Mutating an antibody Fv against a Marinoscillum acyl carrier protein

The antibody covers a largely helical face of the acyl carrier protein from Marinoscillum sp., where exposed hydrophobic side chains lie beside a run of acidic ones. The structures and the direction of every change in binding come from computation, with no measurement to confirm them.

Target sequence: MITTAEIESLIKEMISKETGIRLTDMSSQSSFHQLGLDSVNSLFLLGDLEDALNLDIDPLSLYDNPTIESFSAYINDLQNARI

Starting Fv: VH: QVQLPESGPRLVKPSETLSLTCSVSGESISPGPSRWTWIRQHPGKGLEWIGNIRPNGKAKYSPSLKTRLTISIDTSKNQFYLRLNSATAADTAVYYCARRRFTRHHYSPGHELESVWGQGTTVTVSS VL: DIVMTQSPLSLPVTPGEPASISCRSSQSLDVGGNINLLDWYLQKPGQSPQLLIYLAEYRASGVPDRFSGSGSGTYFTLKISRVEAEDVGVYYCMQFLQKPLTFGQGTKVEIK

Co-folded model of the target and the binder:
């Protein structure tokens, strides 16, 4: 199980690999859209996270939690509360 | 060439357990993004999703079947399974296993969703 | 559960003519950025279903370009620009936004 900060770091690394944006140019308050992820690439991010964290993540959660910060908090809750 | 033959008893008595095996050939069942799926089709009707399982063993079930349903996977045998307890005539259907996988292309931009289905096996629940 | 409603349920076609099938969902399938969690399948006579279109608009590998999908939110369309004899069968839309995944009731396409 990893911390919210570690989840944010993991997400930023994945976005950097996908888009070429440097980690230092990302805010945790940025939305996936603002960072240049289209919605299809956001679904790939979700799948990569499911595999990396051994979680089952609802696709609707990306819609409800569209920023790195909000999504990371949701993932942390999912790890702890099995939501 | 990936193939997903379904196997198991074609006749099941009421109240007994319906058990099916999907044997995967042509690829390993272990790789991460696949959803190993059971779907059924009742006589003369459309398709009904039963549930799916990831290679790590986490399963999701149709709520209408959840209390009677177990889906499991054995990566060492390259198989996944359906077990439906307390069978009734309403469980008579053609049962399909399928693999649903959403991936990125390795050598070009883009993405792909793959959905490969078995040939189906008819299960009749009757005394 | 999300209810998927197809129209028409029966579609007699003449080879070489266009065909169109609609699918309506009881709630929006859009997960943002106009990405809709909807697939189209074809079940040819005596065969298992095969994927035609995913995420409402993308053709699956090996699917001819005469098939196209469009729509967003709650209303989706599958079009065949020129129907061929091999296109007969039952077409299903399916949503994968929520569990249980649900299919439309099917549209039977047949040569008249």
């Amino acid at each position: 199980m990893i911390t919210t900060a570690e989840i944010e770091s993991l997400i930023k690394e994945m976005i950097s690999k996908e888009t070429g944006i440097r980690l230092t140019d990302m805010s945790s308050q940025s939305s996936f859209h603002q960072l240049g992820l289209d919605s299809v690439n956001s679904l790939f991010l979700l799948g990569d996270l499911e595999d990396a964290l051994n979680l089952d993540i609802d696709p609707l959660s990306l819609y409800d939690n569209p920023t790195i910060e909000s999504f990371s908090a949701y993932i942390n809750d999912l790890q702890n509360a099995r939501i | 060439q990936v193939q997903l033959p379904e196997s198991g008893p074609r006749l099941v008595k009421p109240s007994e357990t319906l058990s099916l095996t999907c044997s995967v050939s042509g690829e390993s069942i272990s790789p991460g993004p696949s959803r190993w799926t059971w779907i059924r089709q009742h006589p003369g009707k459309g398709l009904e999703w039963i549930g799916n399982i990831r290679p790590n063993g986490k399963a999701k079930y149709s709520p209408s079947l959840k209390t009677r349903l177990t889906i499991s996977i054995d990566t060492s045998k390259n198989q996944f399974y359906l077990r439906l307890n307390s069978a009734t005539a309403a469980d008579t259907a053609v049962y399909y296993c399928a693999r649903r996988r959403f991936t990125r292309h390795h050598y070009s931009p883009g993405h792909e969703l793959e959905s490969v289905w078995g040939q189906g096996t008819t299960v009749t629940v009757s005394s | 559960d999300i209810v998927m409603t197809q129209s028409p349920l029966s579609l007699p076609v003449t080879p070489g003519e266009p065909a169109s099938i609609s699918c309506r969902s009881s709630q929006s399938l859009d997960v943002g950025g106009n990405i809709n969690l909807l697939d189209w399948y074809l079940q040819k006579p005596g065969q298992s279903p095969q994927l035609l279109i995913y995420l409402a608009e993308y053709r699956a590998s090996g699917v001819p370009d005469r098939f196209s999908g469009s729509g967003s939110g709650t209303y989706f369309t599958l079009k065949i620009s020129r129907v061929e004899a091999e296109d007969v069968g039952v077409y299903y839309c399916m949503q994968f936004l929520q569990k249980p995944l649900t299919f439309g009731q099917g549209t039977k396409v047949e040569i008249k």

Residues are numbered sequentially along each chain, not by an antibody scheme, and antibody residues are marked heavy or light. Each design is made from, and compared with, the best so far, called the parent sequence.

The first design, heavy H111R, is predicted to bind more weakly. In the parent sequence, this CDR-H3 histidine rests against target V40 and F44. Arginine puts a long, charged side chain at that hydrophobic spot, which may be a poor match, but the mutant complex cannot be modelled reliably. Histidine stays.

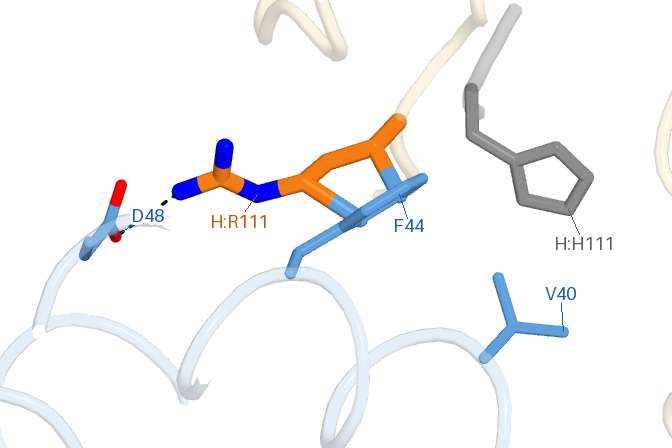
Heavy H111R near target V40, F44 and D48, with the old side chain in gray, the new one in orange and target residues in blue. The close-ups each come from a single predicted structure, whose polar contacts are dashed; the description keeps to bonds found in a majority of the models.

Heavy K58R with light G32I is expected to enhance affinity. In CDR-L1, isoleucine keeps glycine's backbone hydrogen bond to target S39 and adds nonpolar contact with target L62. In CDR-H2, lysine only lies against target N54, whereas arginine also bonds to its backbone and forms a salt bridge with target D56, despite approaching the positive target R82. Either mutation could be responsible, and both carry forward.

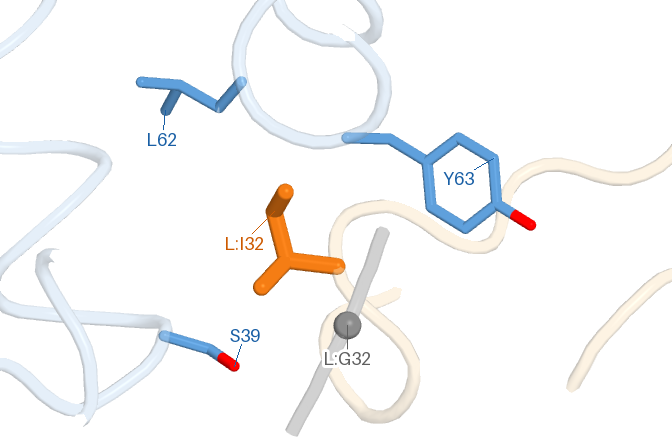
Light G32I with target S39, L62 and Y63.

With light D30N and L97M, predicted affinity decreases. Light L97 in CDR-L3 originally sits against target L60, which light D30 only grazes. Replacing a branched leucine with flexible methionine could loosen that fit, but the new arrangement is too uncertain to assign a cause. Neither mutation is kept.

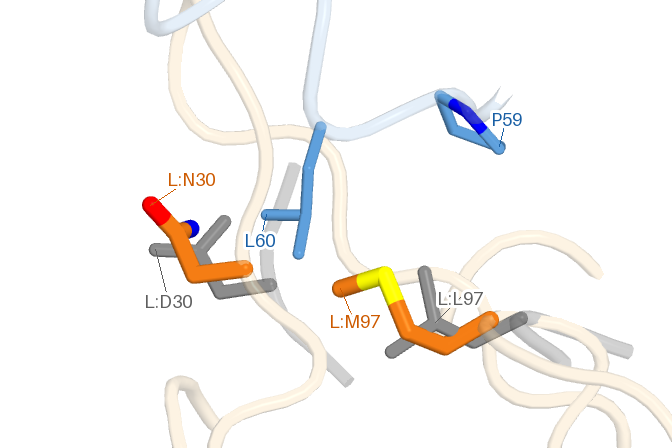
Light L97M and D30N beside target P59 and L60.

Light Q98R is predicted to bind more tightly. The CDR-L3 glutamine has no lasting contact with the target, while arginine reaches target D58 and forms a salt bridge. Pairing a long, positive side chain with this acidic loop residue probably explains the gain. The mutation joins the parent sequence.

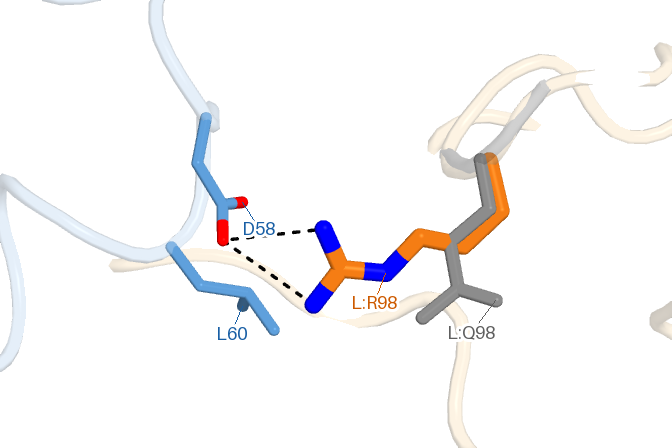
Light Q98R with target D58 and L60.

Combining heavy H111R with light I35M is expected to reduce affinity sharply. Both original residues touch target V40, with the histidine also covering target F44 and the isoleucine target S39 and L43. The pair may therefore disturb one hydrophobic patch from both sides, although no dependable model of the mutant complex shows this. Both are dropped.

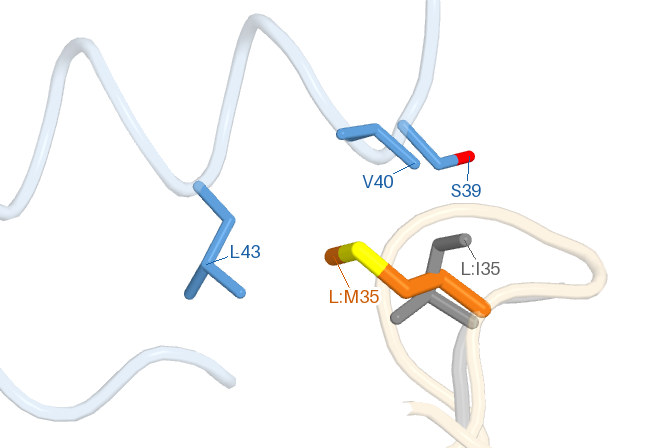
Light I35M near target S39, V40 and L43.

The next design combines the reversion heavy R58K with heavy T103Y and light V31F, and predicted affinity increases. Where light V31 touches target L60, phenylalanine spreads across target S39, S42, L43, L46, P59 and L62. Heavy position 103 only skims target F44 as either residue, and the restored lysine gives up arginine's salt bridge to target D56, which now pairs with light K99. An aromatic ring covering mostly nonpolar surface is a plausible source of the gain, though it is not tested alone. All three changes carry forward.

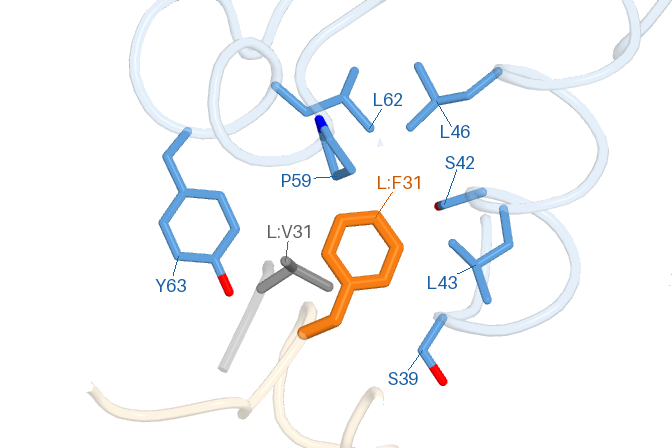
Light V31F among target S39, S42, L43, L46, P59, L62 and Y63.

Heavy P33R together with heavy H111R is predicted to bind much more weakly. The CDR-H1 proline hardly meets target D51, and its replacement gains salt bridges to target E18 and D48 and contact with target F44. However, heavy R111 loses histidine's contact with target F44, and light I35 comes away from target V40. The added charge pairs apparently cannot make up for disturbed packing, and the parent sequence stands.

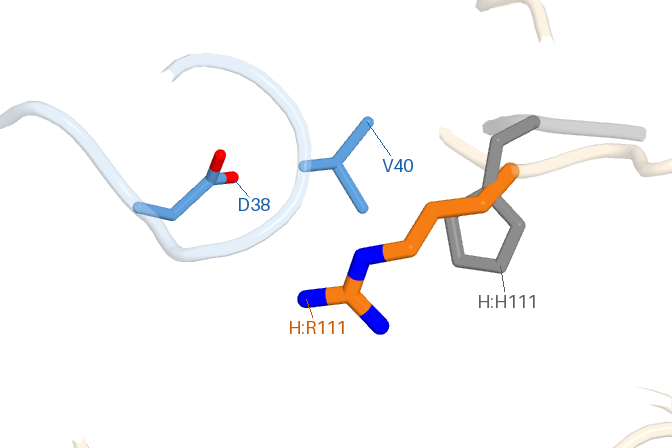
Heavy H111R near target D38 and V40, with the old binder laid onto the new pose.

Light G33N alone brings a large decrease in predicted affinity. This CDR-L1 glycine makes no stable target contact, and asparagine merely brushes target S39 and Y63. Light F31 loses contact with target S39, but other contacts appear, so the contacts do not account for the size of the drop. Glycine may allow a loop shape or close approach that a side chain hinders, and it is retained.

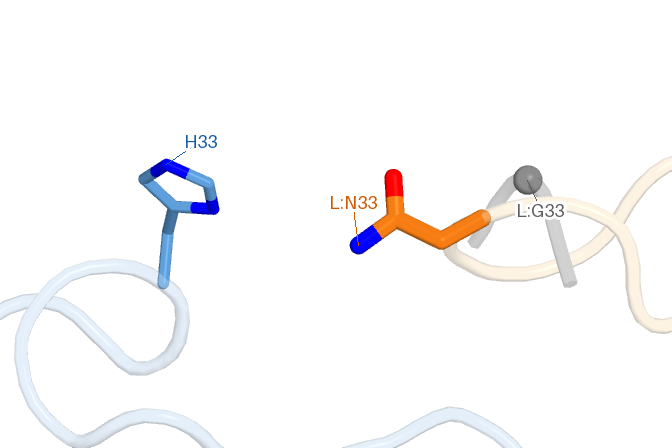
Light G33N with target H33.

Heavy R54N and R104K together are expected to enhance affinity. The shorter heavy N54 keeps a hydrogen bond to target N54 but no longer reaches the backbone of target L55. Nearby, heavy N56 switches its hydrogen bond to the backbone of target D51, and heavy K58 settles against target L55 and D56. In CDR-H3, lysine preserves arginine's salt bridge to target E18 and contact with target F44, and adds a hydrogen bond to target N41. Smaller side chains may let either loop seat better. Both mutations enter the parent sequence.

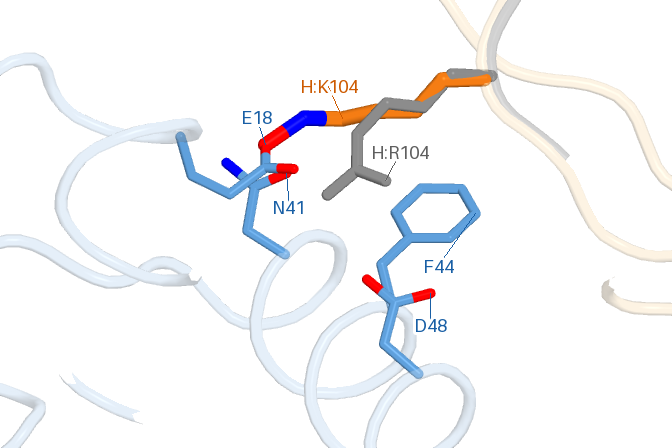
Heavy R104K with target E18, N41, F44 and D48.

When heavy K58R is made on its own, predicted affinity decreases. Lysine lies closely against target N54, L55 and D56, but arginine only grazes them, and heavy K60 loses its salt bridges to target E50 and D56. The bulkier group seems to fit this version of CDR-H2 poorly. The earlier gain with this mutation may have come from its partner, light G32I, or from different surroundings. Lysine stays.

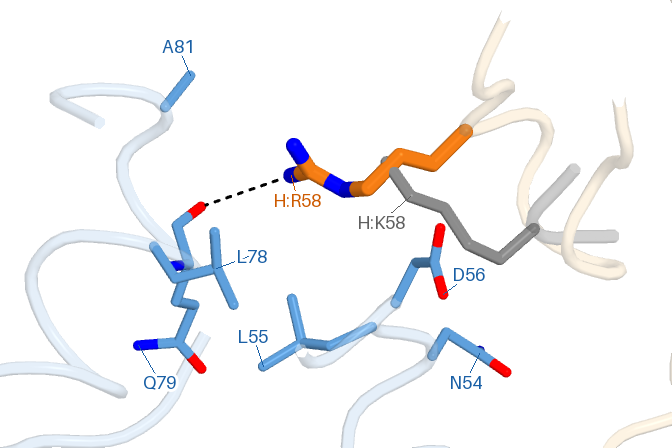
Heavy K58R near target N54, L55, D56 and L78.

A design with heavy N54K, light G33N and light I35M is predicted to bind far more weakly. Lysine trades the hydrogen bond to target N54 for a salt bridge to target D51, methionine loses isoleucine's contact with target L43, and light N33 makes only glancing contacts. Light G33N could be enough to explain the drop, given its effect alone, so the other two are hard to judge. None is kept.

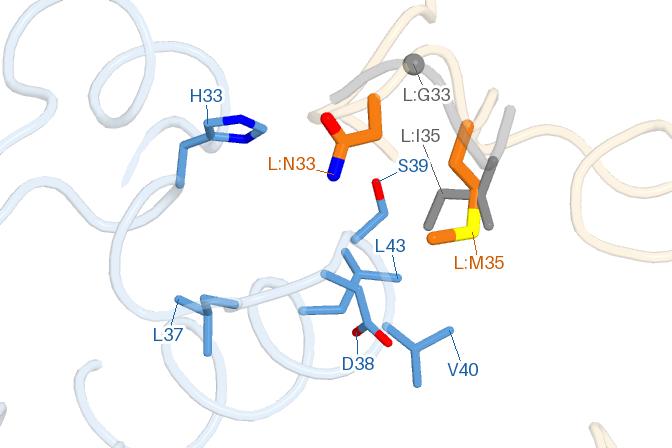
Light I35M and G33N with target H33, L37, D38, S39, V40 and L43.

With just heavy N54K and light G33N, predicted affinity again decreases steeply, so the loss does not require methionine. Lysine pairs with target D51 and bonds to the backbone of target E50 and L55, and light N33 gains a backbone hydrogen bond to target S39. Meanwhile heavy N56 and K58 lose their recently gained contacts. The new bonds seem not to offset this rearrangement and the missing glycine, and the design is set aside.

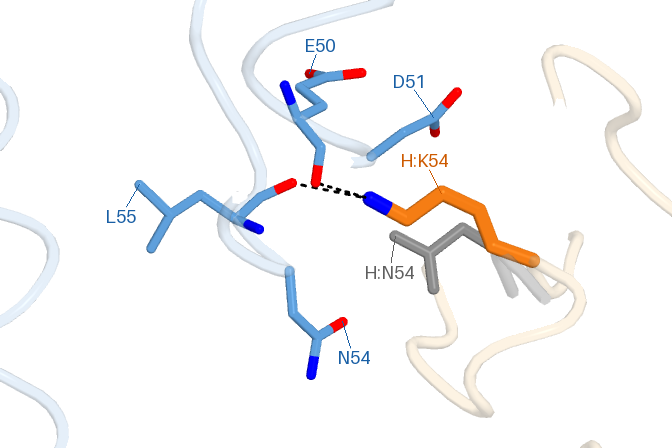
Heavy N54K with target E50, D51, N54 and L55.

Light Y58H leaves predicted affinity about the same. Neither tyrosine nor histidine at this CDR-L2 position holds a contact with the target, consistent with a site outside the interface. The parent sequence keeps tyrosine.

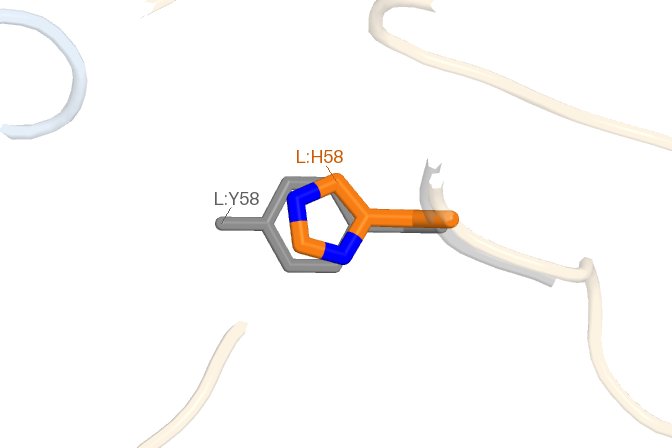
Light Y58H, with no target residue close enough to be drawn.

Heavy K58R, heavy Y103V and light G33N are together expected to reduce affinity greatly. Arginine leaves target N54 and D56 and lies against the like-charged target R82, while heavy K60 again loses its salt bridges. Valine, like tyrosine, scarcely reaches target F44, and light N33 only skims the target. Heavy K58R and light G33N are each unfavorable alone, so little can be inferred about valine. All three are discarded.

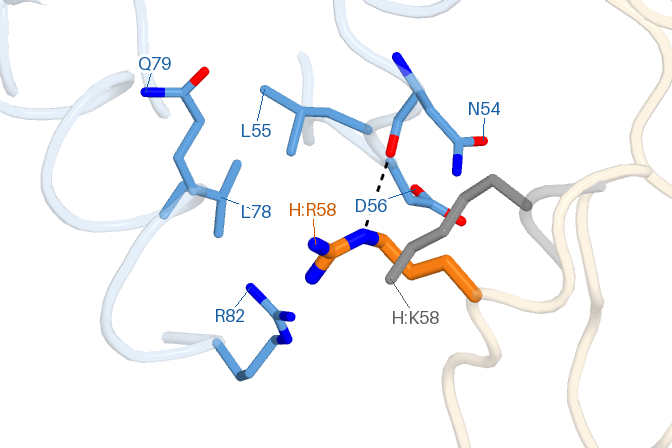
Heavy K58R near target N54, L55, D56 and R82.

The combination of heavy G32L, P33R and N54K is predicted to bind more weakly. The original glycine and proline hardly touch target D51, whereas leucine rests against it and arginine forms a salt bridge with target D48. Lysine swaps the bond to target N54 for bonds to the backbone of target E50 and L55, but heavy K58 lifts away from target N54, L55 and D56. That loss may outweigh the additions, and a nonpolar leucine offers little to an aspartate. The parent sequence is unchanged.

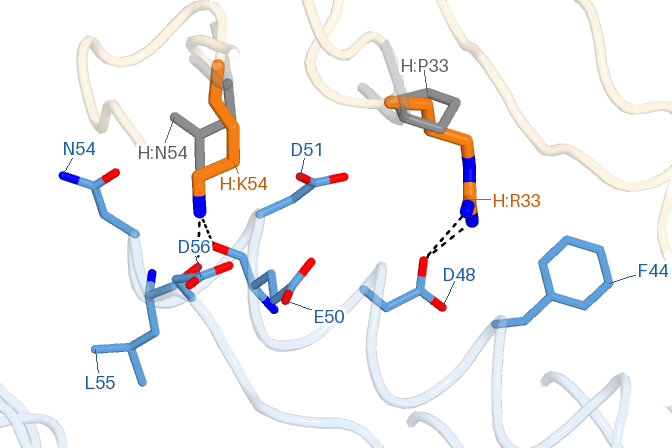
Heavy N54K and P33R with target D48, E50, D51, N54, L55 and D56.

The best design overall is the one that introduces heavy R54N and R104K. It also carries heavy T103Y and light V31F, G32I and Q98R, with heavy K58 as in the starting Fv. It is predicted to bind far more tightly than the start, and its interface is modelled with confidence.

Final Fv: VH: QVQLPESGPRLVKPSETLSLTCSVSGESISPGPSRWTWIRQHPGKGLEWIGNINPNGKAKYSPSLKTRLTISIDTSKNQFYLRLNSATAADTAVYYCARRRFYKHHYSPGHELESVWGQGTTVTVSS VL: DIVMTQSPLSLPVTPGEPASISCRSSQSLDFIGNINLLDWYLQKPGQSPQLLIYLAEYRASGVPDRFSGSGSGTYFTLKISRVEAEDVGVYYCMQFLRKPLTFGQGTKVEIK

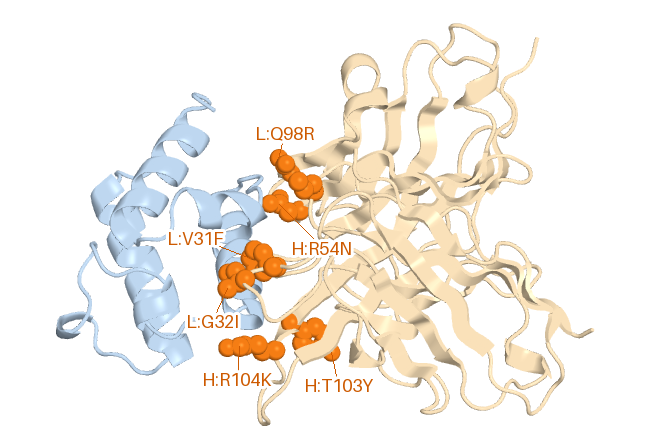
The final complex, with the target in pale blue, the binder in pale orange and side chains that differ from the start as orange spheres.

The predictions favor a binder that covers the hydrophobic part of this face with rings and branched nonpolar side chains. That means an aromatic residue at light 31 over target L43 and P59, isoleucine at light 32 and 35, leucine at light 37 and 97, and heavy F102 and H111 against target F44. For the acidic part, they favor positive side chains within easy reach of a partner: heavy R35 at target E50 and D51, heavy K60 and light K99 at target D56, heavy K104 at target E18, and light R98 at target D58, the only gain isolated by a single mutation. Around target N54, the favored arrangement has short hydrogen-bonding asparagines at heavy 54 and 56 and lysine at heavy 58.

The predictions argue against replacing light G33 with asparagine, against arginine at heavy 111, and against arginine at heavy 58 in the final background. Lysine at heavy 54, arginine at heavy 33 and methionine at light 35 or 97 appear only in unfavorable combinations, so the case against each is less certain. Even on this acidic surface, an added salt bridge does not seem worth disturbing the packing and loop shapes already in place.